# Two Helices on a Repeat-Protein Groove: A Case Study in Interface Chemistry

The surface covered here is a shallow, mostly greasy strip on a tetratricopeptide repeat protein from Enterobacteriaceae. Such proteins are built from stacked pairs of helices and commonly serve as docking platforms for other proteins. Arginines and an aspartate fringe the strip, and a loop closes one end. The binder is a 64-residue minibinder that lays two helices across it.

Target sequence: CWTKGTRSVMLDTAVKDCTRAIELSEDTSGPLDSRAMVWFRLGRFEDALADLDAVLAAEPGQAASRFLRAVVLQQLRRDAEAASELKIARRITPSV

Starting binder sequence: MSEIERIRKKYLLELAEETVQRFKEIEEEYEASKNSGNTKDSEEELEEKIEKIYDDFEKIMAQL

Structure prediction before any mutation:
Amino acid sequence: CWTKGTRSVMLDTAVKDCTRAIELSEDTSGPLDSRAMVWFRLGRFEDALADLDAVLAAEPGQAASRFLRAVVLQQLRRDAEAASELKIARRITPSV
Amino acid sequence: MSEIERIRKKYLLELAEETVQRFKEIEEEYEASKNSGNTKDSEEELEEKIEKIYDDFEKIMAQL
Repeated sequence: CWTKGTRSVMLDTAVKDCTRAIELSEDTSGPLDSRAMVWFRLGRFEDALADLDAVLAAEPGQAASRFLRAVVLQQLRRDAEAASELKIARRITPSV
Repeated sequence: MSEIERIRKKYLLELAEETVQRFKEIEEEYEASKNSGNTKDSEEELEEKIEKIYDDFEKIMAQL
């Protein structure tokens, strides 16, 4: 589903494909993260935040998802939460 | 906010997305290297790449 998300003209199809992947997967963290990035490209920051919250609830140590969440929070004018998220992400050692 | 600032913000948001994708790619490269059994040298390279990602992301956030 992510491959379609890299082309802006296919973003609505990418959302549908990622949603279908979420429905079919027992491990939904990958498709949720991909859908969040598609929502982010569409400027749909509240939708992106919801997907990122789900990813981080399952995998709190996903630093990449936390960086994206920090940007999303800043765009929603929740700057203090964004700054806190960025600090948390920096303290996470990737893949250790 | 001015039109110029809106365009700059859109550019910075795109750059932020690209930075997140680079981070994910670096993590995947590290996991693949770990499977090959030469992880200690890879950990030093990983830490340097990740430090640059953190610095890049902080710069982008400060400009947003």

Every structure and outcome below was computed; no binding was ever measured, so the verdicts are forecasts.

In the starting model, binder helix 1 set L13, V20 and F23 against the target's F40, M37, A64, F67 and L68, while E17 and K24 formed salt bridges with the target's R41 and D33. Binder helix 2 brought Y54, F57 and M61 to the target's F67, V71 and L86, with D55 and E58 paired to R90. This was the first working design. Each candidate below altered the working design of its moment.

## L64→P

L64 is the binder's last residue, in the loop after helix 2, where it lightly brushed the target's V71, Q74 and Q75. The L64→P variant was judged likely to bind the target less avidly than the working design, which stayed unchanged. P64 had no steady contact, the pose shifted, and Y54 lost its side-chain hydrogen bonds to the backbone of A89 and I92. Proline's smaller side chain probably offered too little greasy surface to replace leucine's.

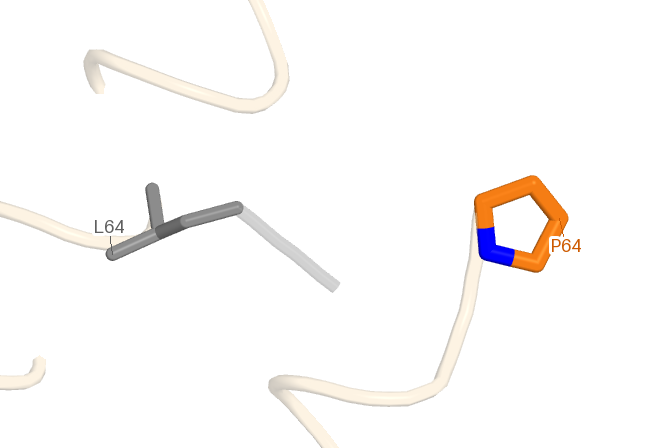
L64→P in close-up, with the old side chain gray, the new one orange and target residues blue wherever they lie near enough to be drawn, which none does here; the old binder is laid onto the new pose. Here and below, any dashes link polar atoms that lie close in one sampled model; a bond that most other predictions lack is treated as absent in the text.

## L13→F with E51→K

L13, on helix 1, rested against the target's F40 and Q75; E51, on helix 2, only grazed R90. The complex between the target and the double variant was predicted to bind less tightly than that of the working design, which was kept. F13 held F40 but lost Q75, and K51 still only grazed R90. A lysine beside an arginine offers no charge attraction, and the bulkier F13 may have fitted poorly, but the pair cannot be separated.

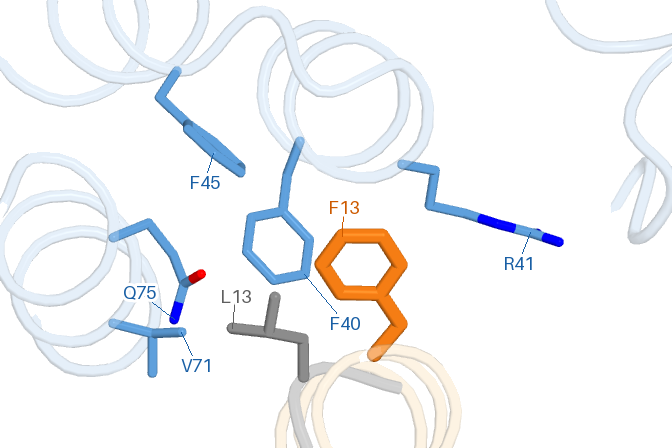
L13→F beside the target's F40, R41, F45, V71 and Q75.

## E58→P with L64→F

E58, within helix 2, formed a salt bridge with the target's R90, while L64 lightly brushed V71, Q74 and Q75. The predicted affinity flag for this candidate pointed down, and steeply; the working design stood. The model could not place the complex reliably, so no new contacts can be read. Proline tends to disrupt a helix and carries no charge for R90, which makes E58→P the likelier culprit, though nothing isolated it from L64→F.

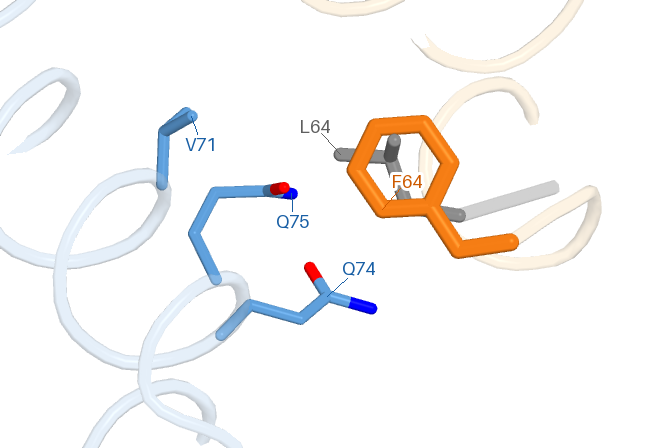
L64→F near the target's V71, Q74 and Q75.

## F23→T

F23, on helix 1, filled a patch made by the target's A63, A64 and F67. Introduced into this binder, F23→T was predicted to be a severe setback for binding, and it was not carried forward. No trustworthy placement of the binder emerged. Threonine is smaller and more polar than phenylalanine, so it probably left this greasy patch poorly covered.

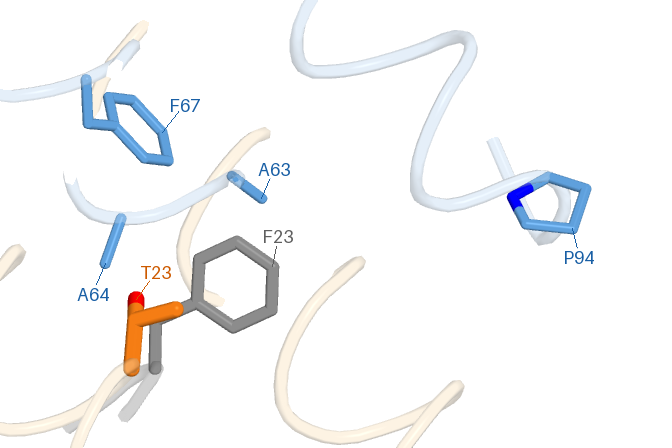
F23→T facing the target's A63, A64, F67 and P94.

## E17→R with Y30→F

E17 lay against the target's M37, F40 and R41 and formed a salt bridge with R41. Y30, near the end of helix 1, just reached S95. For this pair against the target, the prediction was no real effect, and the working design was retained. R17 kept all three neighbors but put like charge close to R41; F30 grazed P94 instead of S95. The contacts do not explain why losing the salt bridge cost so little, though the long arginine chain may have preserved enough packing.

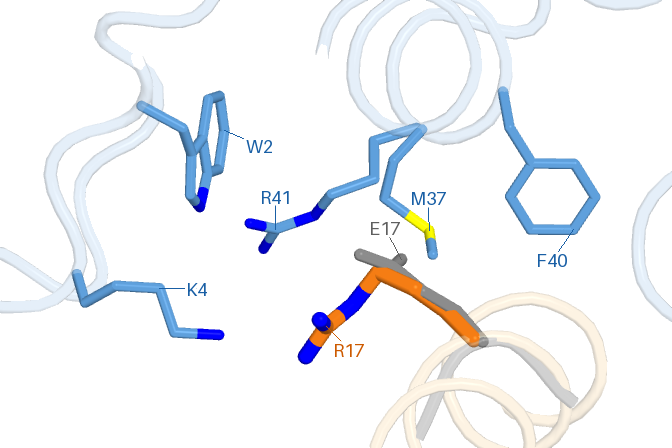
E17→R among the target's W2, K4, M37, F40 and R41.

## K9→R

K9, early in helix 1, lightly touched the target's Q75. What K9→R produced, where the target was concerned, was essentially unaltered predicted binding, so the mutation was not kept. R9 formed a hydrogen bond to Q75 and Y54 reached T93, but V20 lost its contact with A64. The gains and the loss may simply have offset one another.

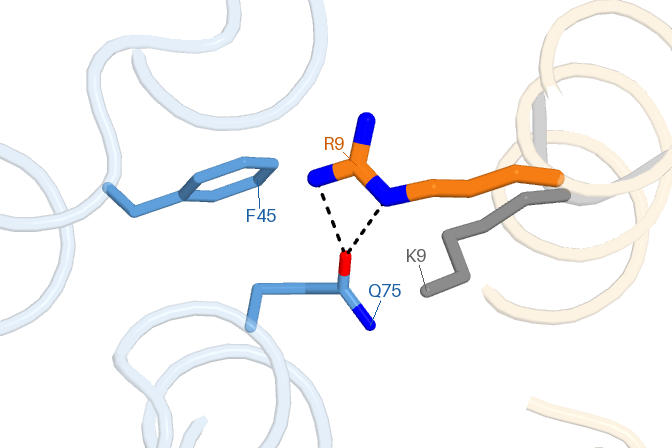
K9→R beside the target's F45 and Q75.

## V20→T with D55→H

V20, on helix 1, sat among the target's M37, A64 and L68, and D55, on helix 2, formed a salt bridge with R90. The double variant was judged likely to bind the target far less avidly than the working design, which remained in place. The complex could not be modelled with confidence. Threonine puts a polar hydroxyl into a greasy site, and histidine gives up a full negative charge opposite an arginine; either change, or both, could be to blame.

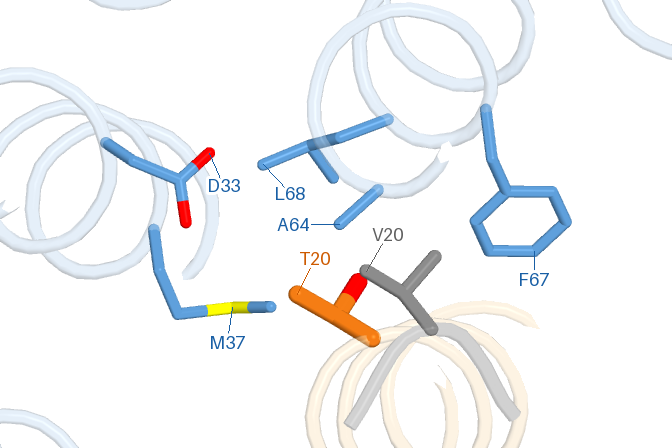
V20→T near the target's D33, M37, A64, F67 and L68.

## E31→L

E31, near the end of helix 1, had no steady contact with the target. The complex between the target and the E31→L variant was predicted to bind about as tightly as the working design, and the mutation was left out. L31 only grazed V96, while V20 lost A64 and Y54 lost its hydrogen bond to the backbone of A89. A leucine at the rim probably buried too little surface to matter.

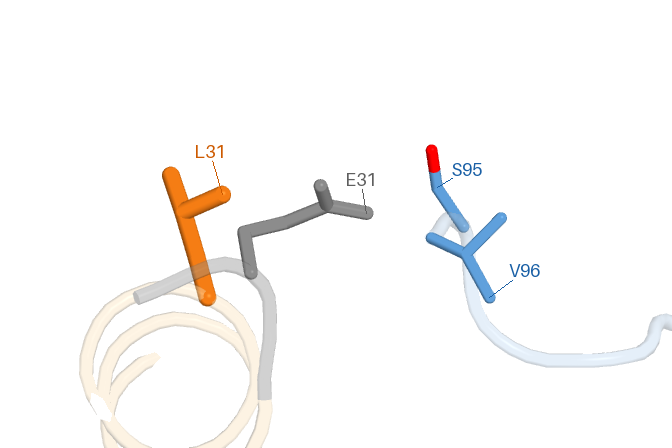
E31→L near the target's S95 and V96.

## E51→M

E51, on helix 2, only grazed the target's R90. This time the predicted affinity flag pointed up, and E51→M was carried forward into a new working design. M51 lay against both R90 and P94. The pose shifted, and R8 gained a side-chain hydrogen bond to the backbone of Q74 and a contact with R77, despite their like charges. L13 lost Q75, and V20 lost M37 and A64. Methionine's long, greasy side chain probably suited the proline and the arginine's carbon chain.

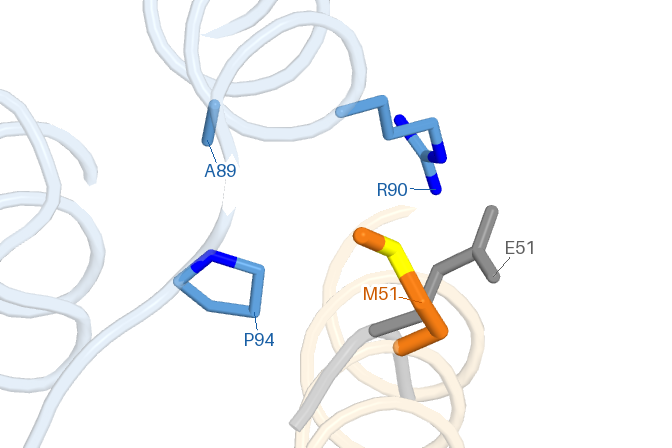
E51→M with the target's A89, R90 and P94, the old binder laid onto the new pose.

## F23→I with Y54→A

F23 still covered the target's A63, A64 and F67. Y54, on helix 2, touched A63, L86, A89 and R90, and its backbone hydrogen-bonded to R90. Introduced into this binder, the pair was predicted to be a severe setback, and the E51→M design was kept. I23 held all three of its neighbors, but A54 merely grazed L86, and R8 lost its contacts with Q74 and R77. The small alanine probably left a gap, though I23 may have contributed.

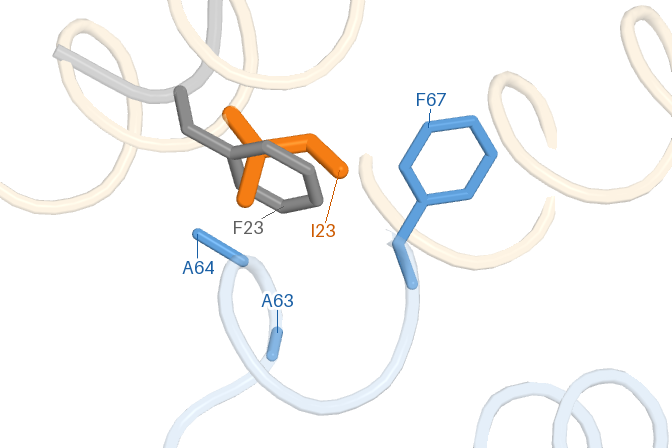
F23→I facing the target's A63, A64 and F67.

## R8→N with Y54→M

R8, near the start of helix 1, hydrogen-bonded to the backbone of Q74 and lay against R77. Y54 had the same neighbors as before. For this pair against the target, the prediction was strongly unfavorable, and the working design did not change. N8 touched nothing steadily. M54 kept L86, A89 and R90 and gained F67, but lost A63 and the backbone hydrogen bond. The shorter asparagine may not have reached the target, and methionine lacks tyrosine's ring; their shares are unknown.

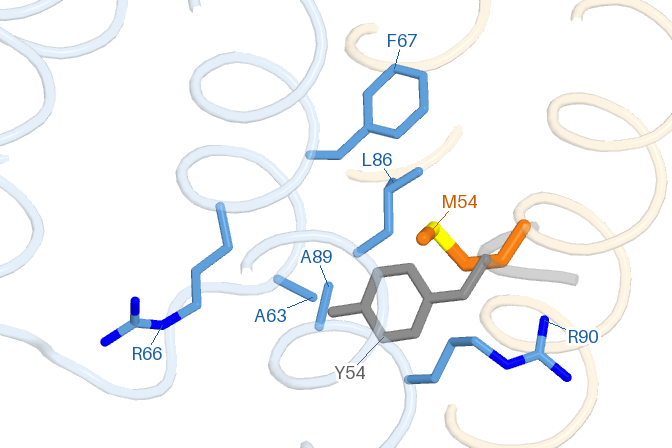
Y54→M among the target's A63, R66, F67, L86, A89 and R90.

## K9→R with I50→L

K9 now lay against the target's Q75, with a backbone hydrogen bond to it, while I50, on helix 2, touched A63 and P94. What this pair produced, where the target was concerned, was a prediction of tighter binding, and both mutations were carried forward alongside M51. R9 hydrogen-bonded to Q75, and L50 kept P94 but gave up A63. As the pose shifted, L13 regained Q75, E17 regained F40 and V20 regained M37, while R8 lost Q74 and R77. Recovered helix 1 packing may explain the predicted gain. K9→R alone had been neutral, but in an earlier background, so the credit stays shared.

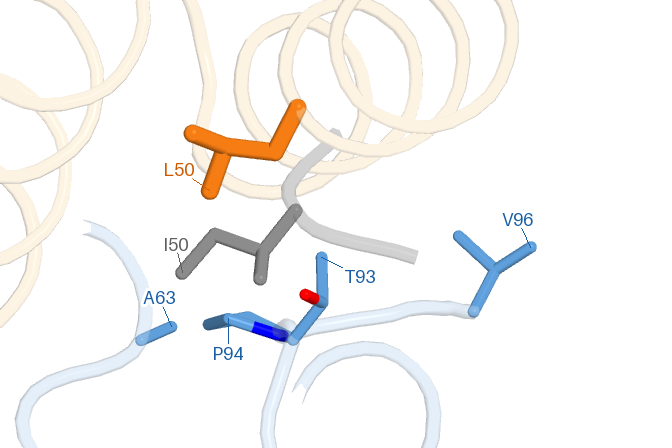
I50→L near the target's A63, T93, P94 and V96.

## F23→I with Y54→A, in the new background

The same pair was tried on the updated design, where F23 also touched the target's T93 and Y54 met F67, L86 and R90. The variant was judged likely to bind far less avidly than the working design, which was retained. I23 lost T93, and A54 kept only R90. L13, E17 and V20 also lost contacts with Q75, F40 and A64. Both replacements are smaller than the aromatic residues they displaced, which probably thinned the greasy contact.

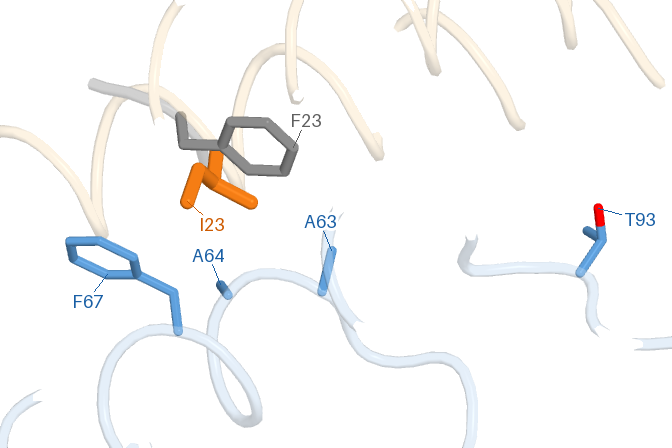
F23→I facing the target's A63, A64, F67 and T93.

## A16→L

A16, on helix 1, made no steady contact with the target. The complex between the target and the A16→L variant was predicted to bind far less tightly than that of the working design, so alanine stayed. L16 did reach F40 and V71, but the pose shifted and L13, E17 and V20 lost Q75, F40 and A64 respectively. The larger side chain probably crowded a close approach.

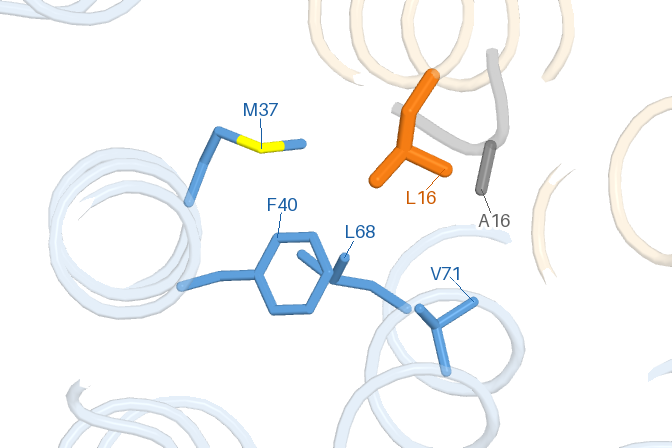
A16→L near the target's M37, F40, L68 and V71.

## Q21→M with M61→F

Q21, on helix 1, grazed the target's K4 and M37. M61, near the end of helix 2, lay against A70, Q74 and L86, with a backbone hydrogen bond to Q74. The predicted affinity flag pointed sharply down, and neither mutation was kept. M21 settled on W2 and M37, and F61 added V71 and A82, but the backbone hydrogen bond was gone and E47 lost S95 and V96. The stiffer phenylalanine ring may have strained the fit, although the added contacts alone would not suggest so large a loss.

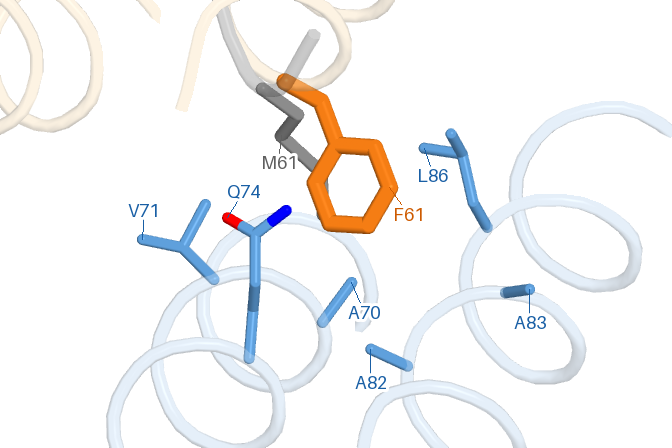
M61→F among the target's A70, V71, Q74, A82, A83 and L86.

## E45→R with M61→F

E45, on helix 2, had no steady target contact; M61 was placed as before. Introduced into this binder, the pair was predicted to be a severe setback, and the working design stood. R45 also touched nothing steadily. F61 again gained V71 and A82 without the backbone hydrogen bond, while V20 and K24 both lost A64. With R45 idle at the interface, a poor fit of the rigid ring at 61 is the more plausible cause, but it was not isolated.

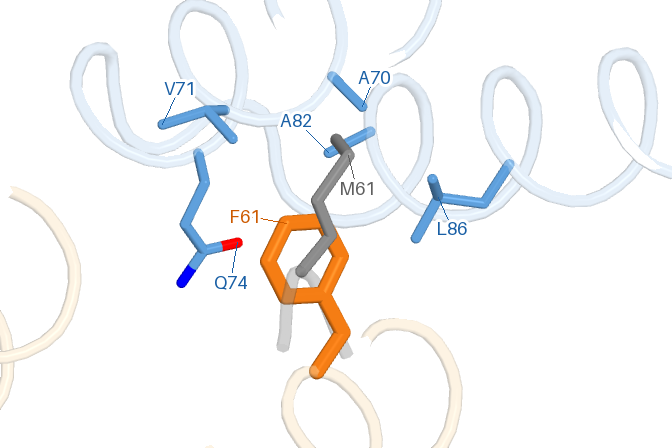
M61→F with the target's A70, V71, Q74, A82 and L86, the old binder laid onto the new pose.

## F23→I with M61→F

F23 covered the target's A63, A64, F67 and T93, and M61 held A70, Q74 and L86. For this pair against the target, the prediction was strongly unfavorable, and nothing was carried forward. I23 lost T93, F61 kept only Q74, and L50 lost P94. The smaller side chain at 23 and the stiffer one at 61 may each have cost packing.

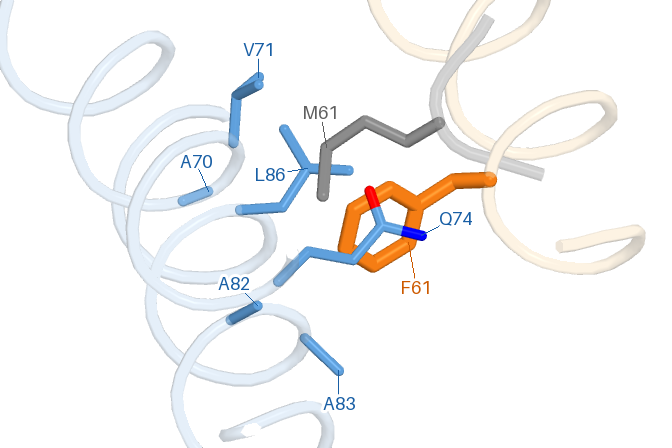
M61→F near the target's A70, V71, Q74, A82, A83 and L86.

## Y30→I

Y30, near the end of helix 1, now rested against the target's P94. What Y30→I produced, where the target was concerned, was much weaker predicted binding, and tyrosine was kept. I30 met V96 instead, E17 lost F40, F23 lost T93 and E47 lost P94. Isoleucine lacks the flat aromatic ring that probably suited the proline.

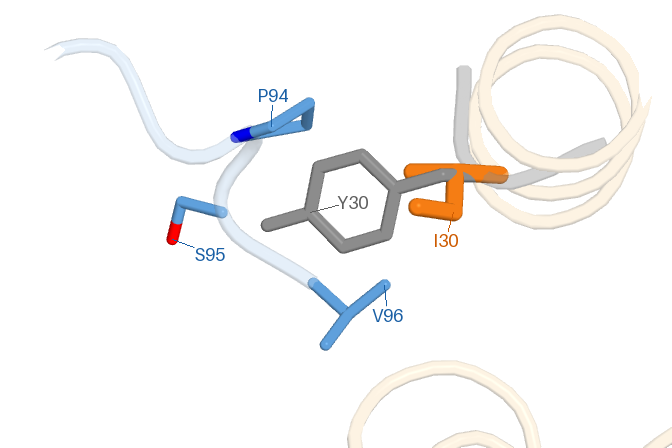
Y30→I near the target's P94, S95 and V96.

## The final design

The overall best was the design carrying K9→R, I50→L and E51→M, predicted to bind far better than the starting binder.

Final binder sequence: MSEIERIRRKYLLELAEETVQRFKEIEEEYEASKNSGNTKDSEEELEEKLMKIYDDFEKIMAQL

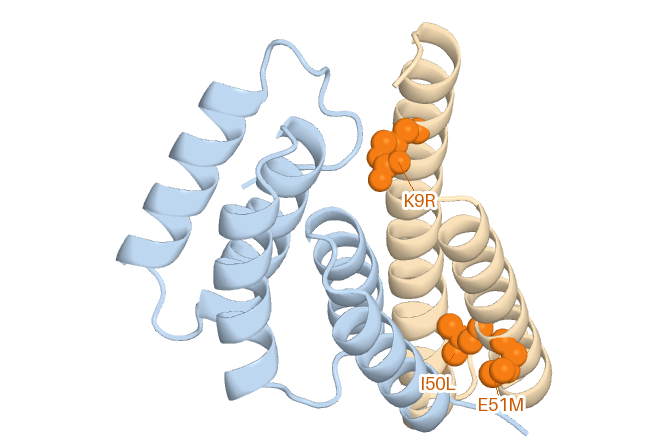
The whole final complex, with the target pale blue, the binder pale orange and the side chains changed from the start, R9, L50 and M51, as orange spheres.

## What this target wants from a binder

The predictions favor a greasy core spanning both binder helices. Position 23 wants phenylalanine over the target's A63, A64 and F67: threonine alone fared far worse, and isoleucine did so in every pairing. Position 54 favors tyrosine against F67, L86 and R90, since alanine and methionine both appeared only in failing pairs. Position 61 favors flexible methionine near A70, Q74 and L86; phenylalanine sank with three different partners, though never tested alone. V20 probably belongs in its greasy site, with the same reservation.

Size matters as much as greasiness. Position 16 should stay small, because leucine gained contacts there and still lost badly. At the target's closing loop, position 30 favors an aromatic ring near P94: isoleucine failed, while phenylalanine was tolerated alongside E17→R in the starting background. Position 51 favors methionine, which bridges R90 and the loop, and leucine at 50 worked together with arginine at 9, facing P94 and Q75.

Charge is subtler. The K24 pairing with D33 is worth keeping on general grounds, but was never tested, and the E17 pairing with R41 looked dispensable in the one pair that removed it. What to avoid is proline within helix 2, polar or undersized replacements in the core, and the assumption that more contacts must mean stronger predicted binding.